The target is the S-adenosyl-L-methionine-dependent methyltransferase TehB from Clostridia, and the binder is a nanobody.

Target sequence: MKIEERYKKRYKTGDTPWDIGKPDFNLIQTVSTMAITPCKTLDIGCGTGDNSIWLAQNSFDVIGIDTSETAIQNAVEKASKANLKCTFIMLDFLTNKIDGAPFGFAFDRGCFHSLNTDEARKSFAENVAAHLENYGLWLSIIGNADEQRDRPGPPQLAARDIVNAVESHFEILSLVSSYFGSNSPTPPRAWVCLMRKRHFA

Starting nanobody, numbered sequentially along the chain as shown: QVQLVESGGGLVRTGGSLRLSCAASGSGIDIVSWKWYRQAPGLQREWIATITKDDIIKYASSVEGRFTGSRENEETVYLYLNNLEPEDTAVYYCEVYDLSDEEPYWGQGTQVTVSS

This is the structural model for those sequences.
Amino acid sequence: MKIEERYKKRYKTGDTPWDIGKPDFNLIQTVSTMAITPCKTLDIGCGTGDNSIWLAQNSFDVIGIDTSETAIQNAVEKASKANLKCTFIMLDFLTNKIDGAPFGFAFDRGCFHSLNTDEARKSFAENVAAHLENYGLWLSIIGNADEQRDRPGPPQLAARDIVNAVESHFEILSLVSSYFGSNSPTPPRAWVCLMRKRHFA
Amino acid sequence: QVQLVESGGGLVRTGGSLRLSCAASGSGIDIVSWKWYRQAPGLQREWIATITKDDIIKYASSVEGRFTGSRENEETVYLYLNNLEPEDTAVYYCEVYDLSDEEPYWGQGTQVTVSS
């Protein structure tokens, strides 16, 4: 089953453990501790919009994108009820250019890690860089392959997979071992990767 | 759990000054970031300043040069509002981020009113 088809099916059935009803604490912590200031922001794979909404509540100018119609409809409804300046668009980031670029900040939680090949990950990172201003930031929350696991969970990457995909376009500012924000008492392990787009004069 | 009290608001004439404070309390708090926001009636909430535990301070362009943030200690920050204008009239909110919690805390706000 293709990744897109799996997500569409799980949203339709309500089996969405990644949809935790709140922003991921790693986003809040990184924005706060690194003093990332409000700017034009792209939320890649925004799901039902909790991270986008948190950013918008904190004065970021947010566009959230996702391939799931159901997730986008839920996100639009949440933002409308909150009277927030936050735009949600159903589209595939890998095959589309986003109106509103360049952005100062890009965020993804579990979108980058779903790519199965080095080439796909490099292409994703290249497309993120193409949508960022010079010195723009990308924060990615990524499944961590150092977690030993007996059962299914989110995709996992080794640190070398991340570095290989991003380093040609991004300076890695930090790569930290953490956990996904989760409603589970045993959240999956994550990498929290903060990156800055290189500037080539 | 964090309890948060803003204070220092009031009525002031154009060109005047105020000092706002944001005091946090609670058991086992580990605050790493303080943010100031303001909201005038009918407008969206506007970010004003961020102060970090490491004393990094950043300002919105609308207030830079007039407003000054400072951190007194692990629980208390100030925002000095100088050369106030009627357009600065708003409720001013403090937001704190505590590492022991996943979500930030907000105060109830303090009213600043600038008369001509």

Structures and outcomes alike were computed, not measured in an assay, so whether any of these designs really binds is unknown.

## Variant 1: E102R

The first substitution, E102R in CDR3 of the nanobody, was predicted to diminish binding. Glu102 had formed a salt bridge with the target's Lys22 and lain against the target's Phe25. The model gave no reliable placement for Arg102, so its new contacts are unknown. Swapping a negative charge for a positive one next to a lysine may account for some of the loss in this background. The starting design was kept.

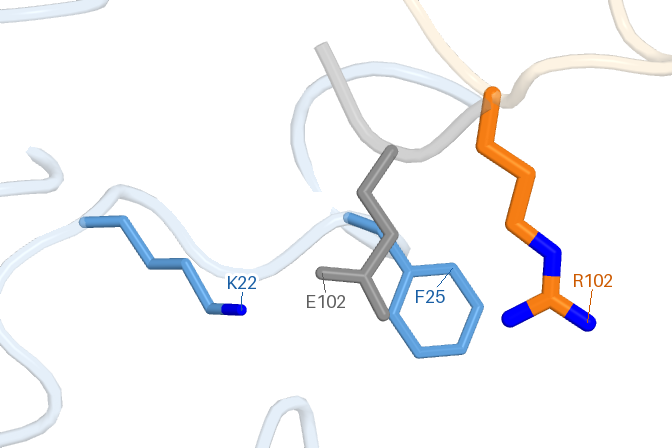
Close-up of E102R, with the old side chain in gray, the new one in orange and the target's Lys22 and Phe25 in blue. Only one of the repeated predictions is pictured each time, with dashes for its possible hydrogen bonds; the discussion ignores those that don't recur across predictions.

## Variant 2: E102P + P104V

Two CDR3 substitutions were made together on the starting design, and the pair ranked worse. Glu102 had its salt bridge to the target's Lys22 and its contact with Phe25, while the binder's Pro104 rested on Ile28, in a target helix. Neither new residue was placed with confidence. Proline has no charge to offer Lys22, a plausible part of the cost, but the pair cannot show how much each substitution contributed. The starting design remained the best design so far.

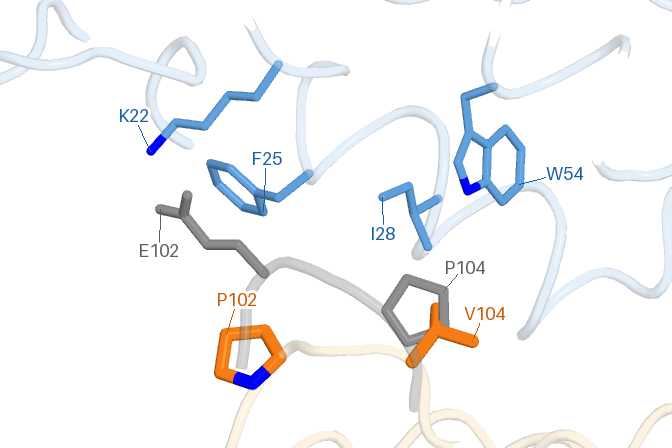
Close-up of E102P + P104V, with the target's Lys22, Phe25, Ile28 and Trp54 drawn.

## Variant 3: I56Y

I56Y, in CDR2, was predicted to be strongly deleterious. In the starting design Ile56 only grazed the target's Ala35, a small loop residue. Where Tyr56 would sit could not be predicted confidently. Tyrosine is larger than isoleucine and carries a polar hydroxyl, so one possible reading is that this spot had little room for it. The substitution was dropped.

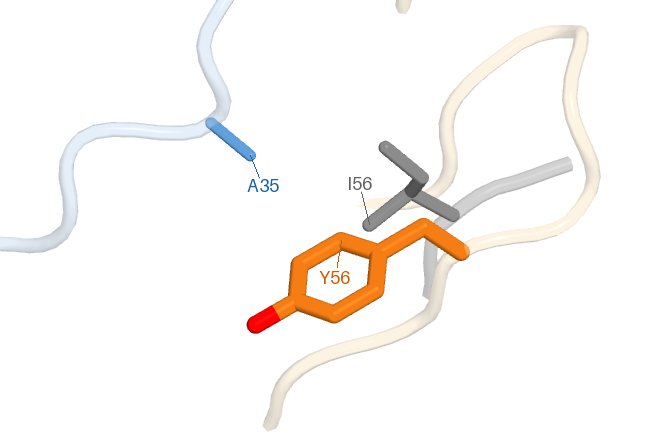
Close-up of I56Y, with the target's Ala35 drawn.

## Variant 4: K35E

This substitution reversed the charge at position 35, in CDR1, and the variant came out far behind in the prediction. Lys35 had made only slight contact with the target's Val31, Ser32 and Asn58, all in helices. No trustworthy pose was obtained for Glu35. The size of the drop suggests that a negative charge suited this position poorly, although the listed contacts include no charged partner that would prove it. The starting design stayed in place.

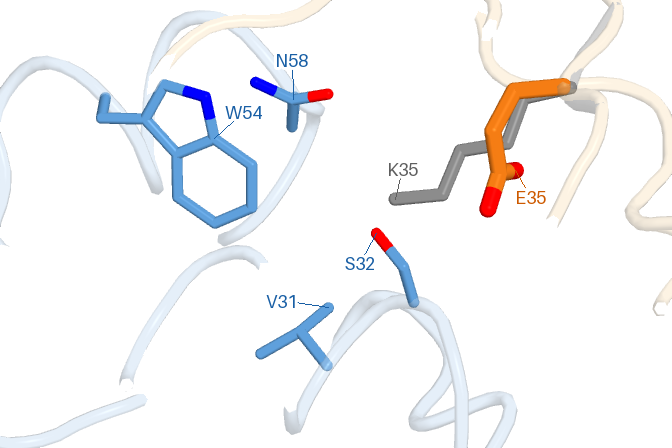
Close-up of K35E, laid onto the earlier design's pose, with the target's Val31, Ser32, Trp54 and Asn58 drawn.

## Variant 5: S33Y + E102M

One substitution in CDR1 and one in CDR3 were combined here, and binding was predicted to diminish sharply. Ser33 had sat against the target's Ser32, and Glu102 had held its salt bridge to Lys22 along with its contact with Phe25. The new arrangement was too uncertain to read. Tyrosine brings much more bulk than serine, and methionine removes the charge, so either change could have hurt. The pair does not separate them, and neither was carried forward.

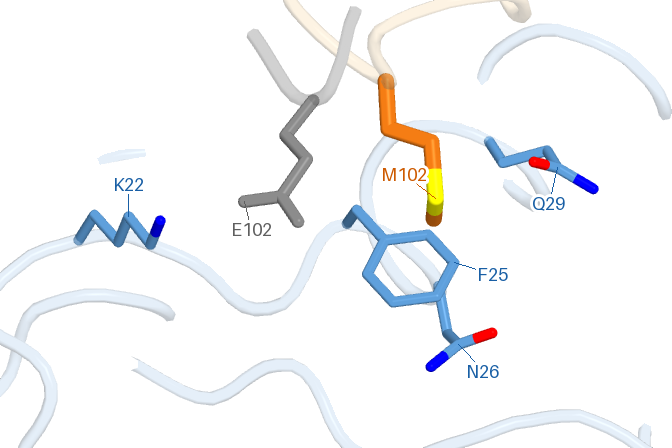
Close-up of E102M, laid onto the earlier design's pose, with the target's Lys22, Phe25, Asn26 and Gln29 drawn.

## Variant 6: S33L + P104S

Position 33 changed again, this time alongside Pro104, and the variant ranked far worse. Ser33 had touched the target's Ser32, and Pro104 had covered Ile28. The model offered no dependable position for either replacement. Leucine is larger than serine and cannot hydrogen-bond through its side chain, while serine gives Ile28 a more polar neighbor than proline did. Both are plausible costs, and their shares are unknown. The starting design was still the best design so far.

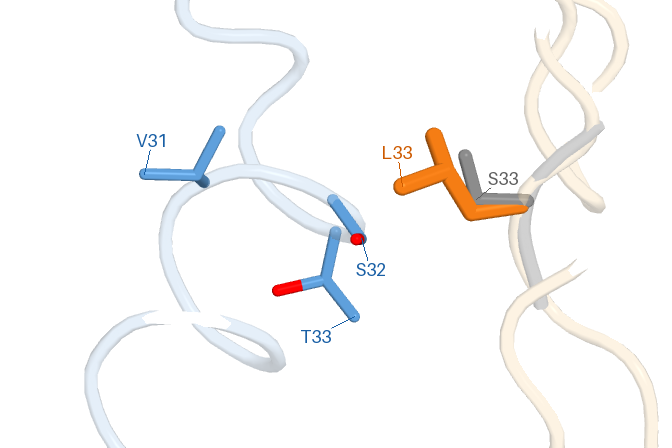
Close-up of S33L, laid onto the earlier design's pose, with the target's Val31, Ser32 and Thr33 drawn.

## Variant 7: Y97F

Y97F, in CDR3, was predicted to be deleterious. Tyr97 had nestled against the target's Ile28, Gln29 and Ser32, along one face of a helix. The contacts of Phe97 could not be assigned with confidence. Phenylalanine keeps the aromatic ring and loses only the hydroxyl, which suggests that the hydroxyl mattered, even though no hydrogen bond from it was listed in the starting design. Tyr97 was retained.

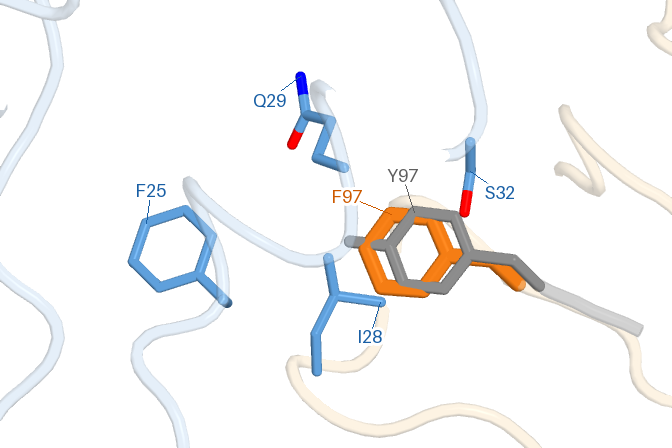
Close-up of Y97F, with the target's Phe25, Ile28, Gln29 and Ser32 drawn.

## Variant 8: K35R

K35R, in CDR1, was predicted to boost binding, and it became the best design so far. Lys35 had made only slight contact with the target's Val31, Ser32 and Asn58. Arg35 hydrogen-bonded to Ser32 and Asn58. Nearby, the binder's Ser33 gained a hydrogen bond to the backbone of the target's Ser32, and Thr50 settled against Ala35. Arginine keeps the positive charge and offers more hydrogen-bonding groups than lysine, a likely reason for the gain.

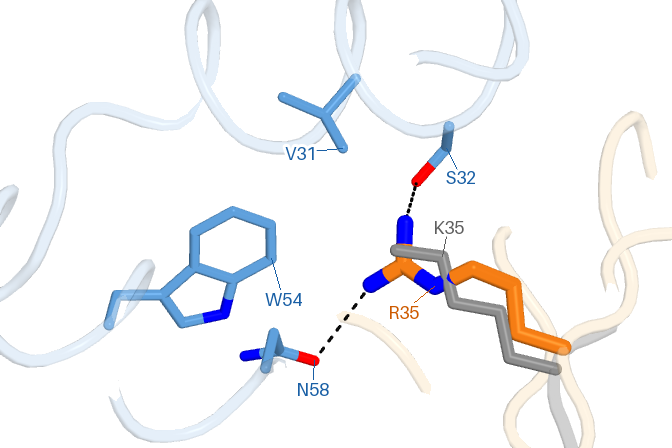
Close-up of K35R, with the target's Val31, Ser32, Trp54 and Asn58 drawn.

## Variant 9: S33N

Tested on the design carrying Arg35, S33N came out far behind in the prediction. Ser33 had been lying against the target's Ser32 and hydrogen-bonding to its backbone. Asn33 had no confidently predicted pose. Asparagine is polar, like serine, but larger, so polarity alone did not appear to be enough here. The design with K35R was kept.

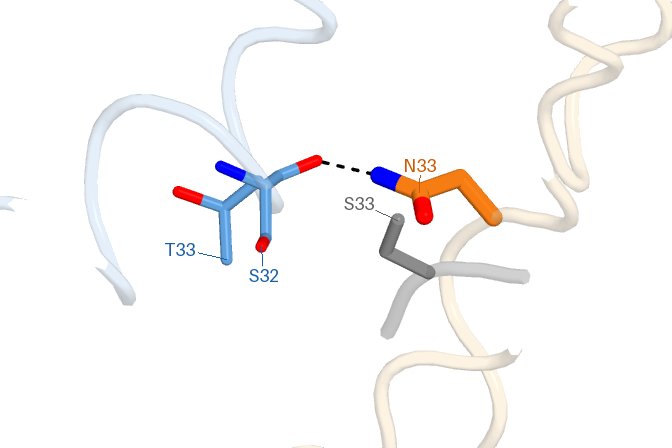
Close-up of S33N, with the target's Ser32 and Thr33 drawn.

## Variant 10: P104W

Replacing Pro104 in CDR3 with tryptophan was predicted to be highly deleterious. The proline had made a compact contact with the target's Ile28. Trp104 could not be located reliably. Tryptophan is nonpolar enough to suit an isoleucine, so its much greater size is the likelier problem. Pro104 stayed, and K35R remained the only substitution carried forward.

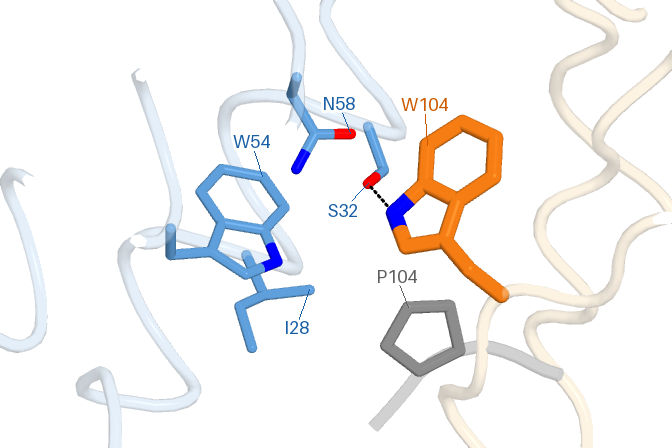
Close-up of P104W, with the target's Ile28, Ser32, Trp54 and Asn58 drawn.

## Variant 11: D54E

D54E, in CDR2, was predicted to be neutral. Neither Asp54 nor Glu54 held a steady contact with the target. Both side chains are negatively charged and differ only by a little length, which fits the absence of a clear effect. The substitution was not adopted.

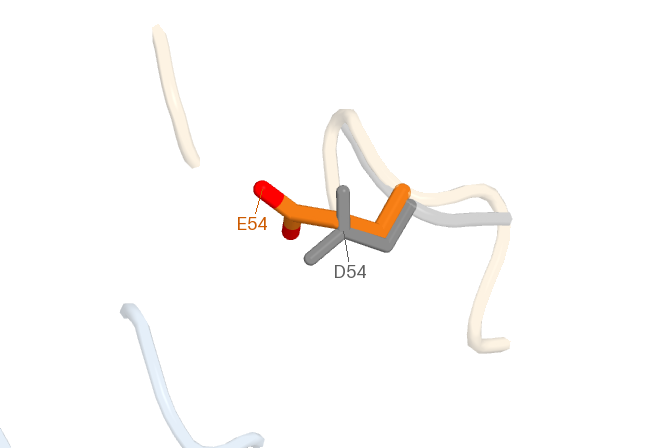
Close-up of D54E, where no target residue is close enough to be drawn.

## Variant 12: K53S + E102R

This variant joined a CDR2 substitution to a CDR3 one, on the design carrying Arg35. It ranked better and became the best design so far. Neither Lys53 nor Ser53 touched the target steadily. At position 102 the salt bridge to the target's Lys22 was gone, but Arg102 still lay against Phe25. Ser33 also lost its hydrogen bond to the backbone of the target's Ser32.

The contacts do not explain the gain. E102R had ranked worse on the starting design, so K53S, the Arg35 background or both may have changed its effect. No variant isolates which.

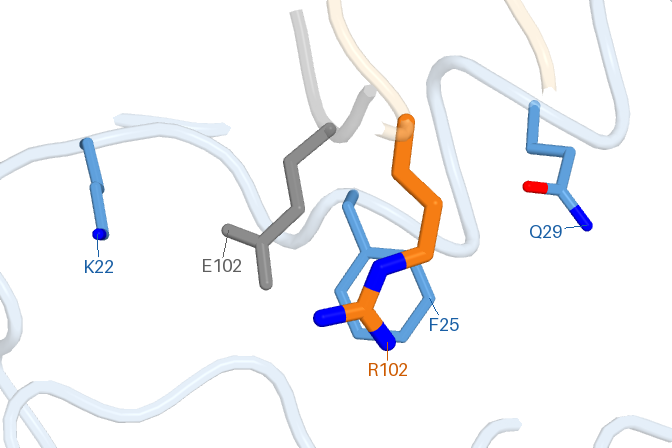
Close-up of E102R, with the target's Lys22, Phe25 and Gln29 drawn.

## Variant 13: R35K

Returning position 35 to lysine in the new background was predicted to diminish binding. Arg35 had been hydrogen-bonded to the target's Asn58. Lys35 lost that bond and kept only faint contact with Val31 and Ser32. This is the reverse of the earlier K35R, and it points the same way: the arginine's hydrogen bonding probably helped. Arg35 was kept.

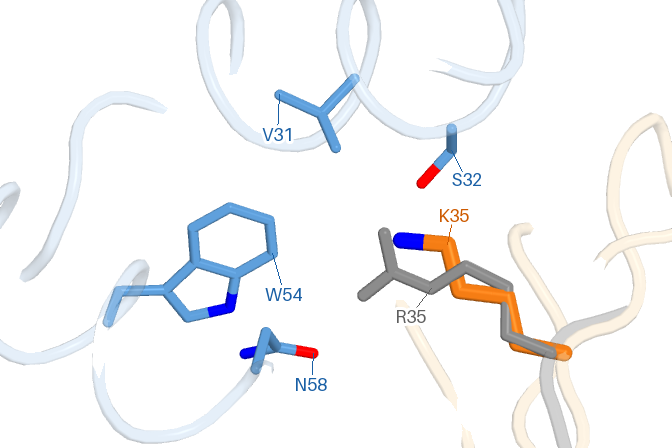
Close-up of R35K, with the target's Val31, Ser32, Trp54 and Asn58 drawn.

## Variant 14: S33A + R35K

Both CDR1 positions changed here, and the variant ranked far worse. Ala33 still rested against the target's Ser32, as Ser33 had. Lys35 again lost the hydrogen bond to Asn58, and the predicted pose shifted. R35K alone had cost less in the same background, so S33A seems to have added a penalty of its own. Losing serine's hydroxyl is a possible cause. Neither substitution was carried forward.

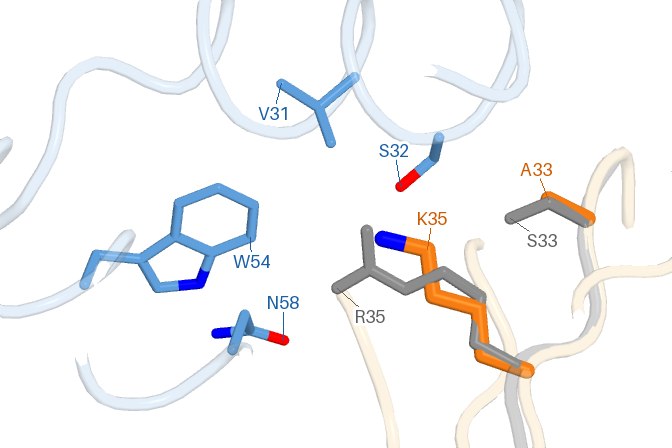
Close-up of S33A + R35K, with the target's Val31, Ser32, Trp54 and Asn58 drawn.

## Variant 15: D54E

D54E was tried again, now on the design with Arg35, Ser53 and Arg102. This time it came out ahead in the prediction and became the best design so far. As before, neither the aspartate nor the glutamate made steady contact with the target, so the contacts give no reason for the gain. The same substitution had been neutral before K53S and E102R were present, which suggests that its effect depended on the background.

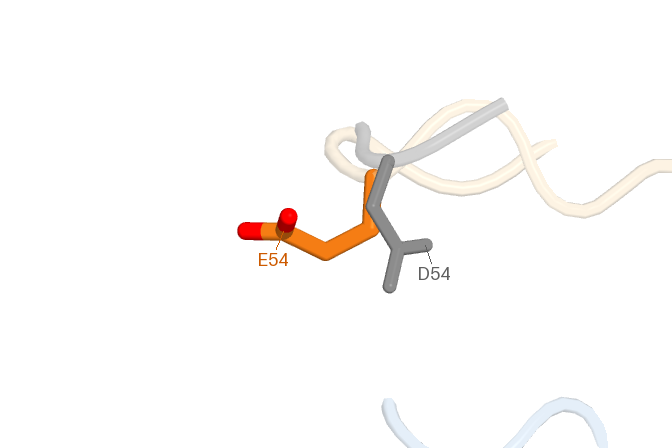
Close-up of D54E in the later background, where no target residue is close enough to be drawn.

## Variant 16: K58Q

K58Q, in CDR2, was predicted to diminish binding severely. Lys58 had hydrogen-bonded to the backbone of the target's Ala35 and lain against Ala35 and Thr37. Gln58 kept the bond to Ala35 and gained one to Thr37, while the binder's Gln44 picked up a contact with Leu84. The one listed loss was a hydrogen bond from the backbone of the binder's Arg45 to Ser59. That seems too little to explain so large a drop, and the missing positive charge may have mattered too. Lys58 was kept.

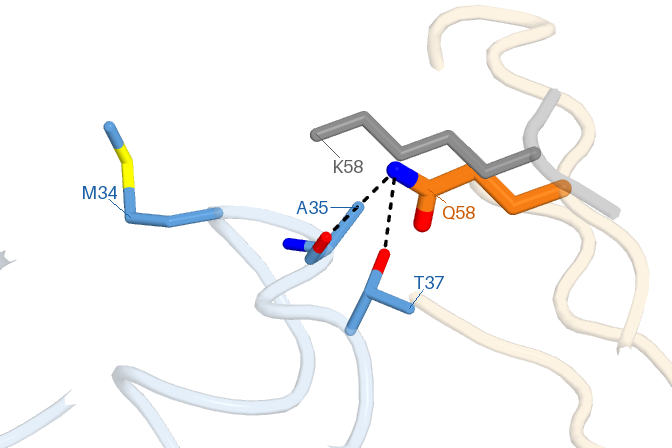
Close-up of K58Q, with the target's Met34, Ala35 and Thr37 drawn.

## The best design overall

The best design overall carried K35R + K53S + D54E + E102R and ranked far better than the starting design. Its interface was predicted with moderate confidence.

Final nanobody: QVQLVESGGGLVRTGGSLRLSCAASGSGIDIVSWRWYRQAPGLQREWIATITSEDIIKYASSVEGRFTGSRENEETVYLYLNNLEPEDTAVYYCEVYDLSDREPYWGQGTQVTVSS

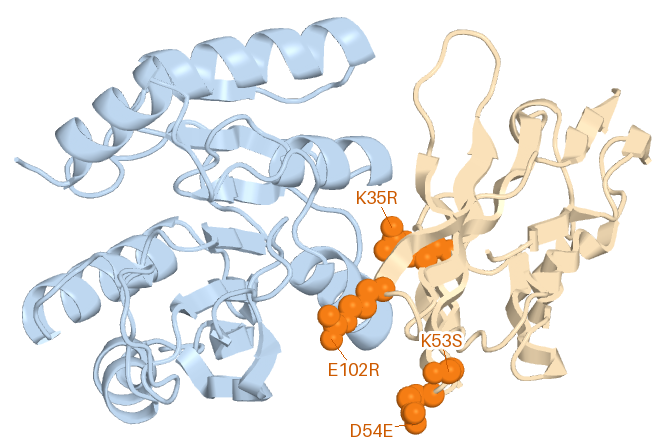
The whole final complex, with the target in pale blue, the binder in pale orange and the side chains that differ from the start as orange spheres.

## What this target wants from a binder

The predictions favor a nanobody that lies along the target's helix from Phe25 to Met34 and reaches the neighboring loop at Ala35 to Pro38.

Position 35 gave the clearest lesson. Arginine beat lysine in two backgrounds, apparently by hydrogen-bonding to Asn58, and glutamate ranked far worse. Position 33, against Ser32, favored a side chain both small and polar: asparagine failed alone, and variants with tyrosine, leucine or alanine also ranked far worse, though always alongside another substitution.

Position 97 favored tyrosine, ring and hydroxyl together, against Ile28, Gln29 and Ser32. Position 104 favored the compact proline over Ile28. Tryptophan there was strongly disfavored, while valine and serine were tested only in pairs. At position 58, lysine was strongly preferred to glutamine, for reasons the contacts leave mostly open. Tyrosine at position 56 is also best avoided.

Position 102 depended on its surroundings. Glutamate paired with Lys22 in the starting design, yet arginine, resting on Phe25, was part of a better design later. Ser53 and Glu54 also belong to the best design without steadily touching the target, so a substitution's value can change with its background, and a neutral one may be worth retesting.

Val32, Tyr37, Trp47 and Leu99 of the binder also contact the target in the final model. They were never varied, so keeping them is a cautious choice, not a tested rule.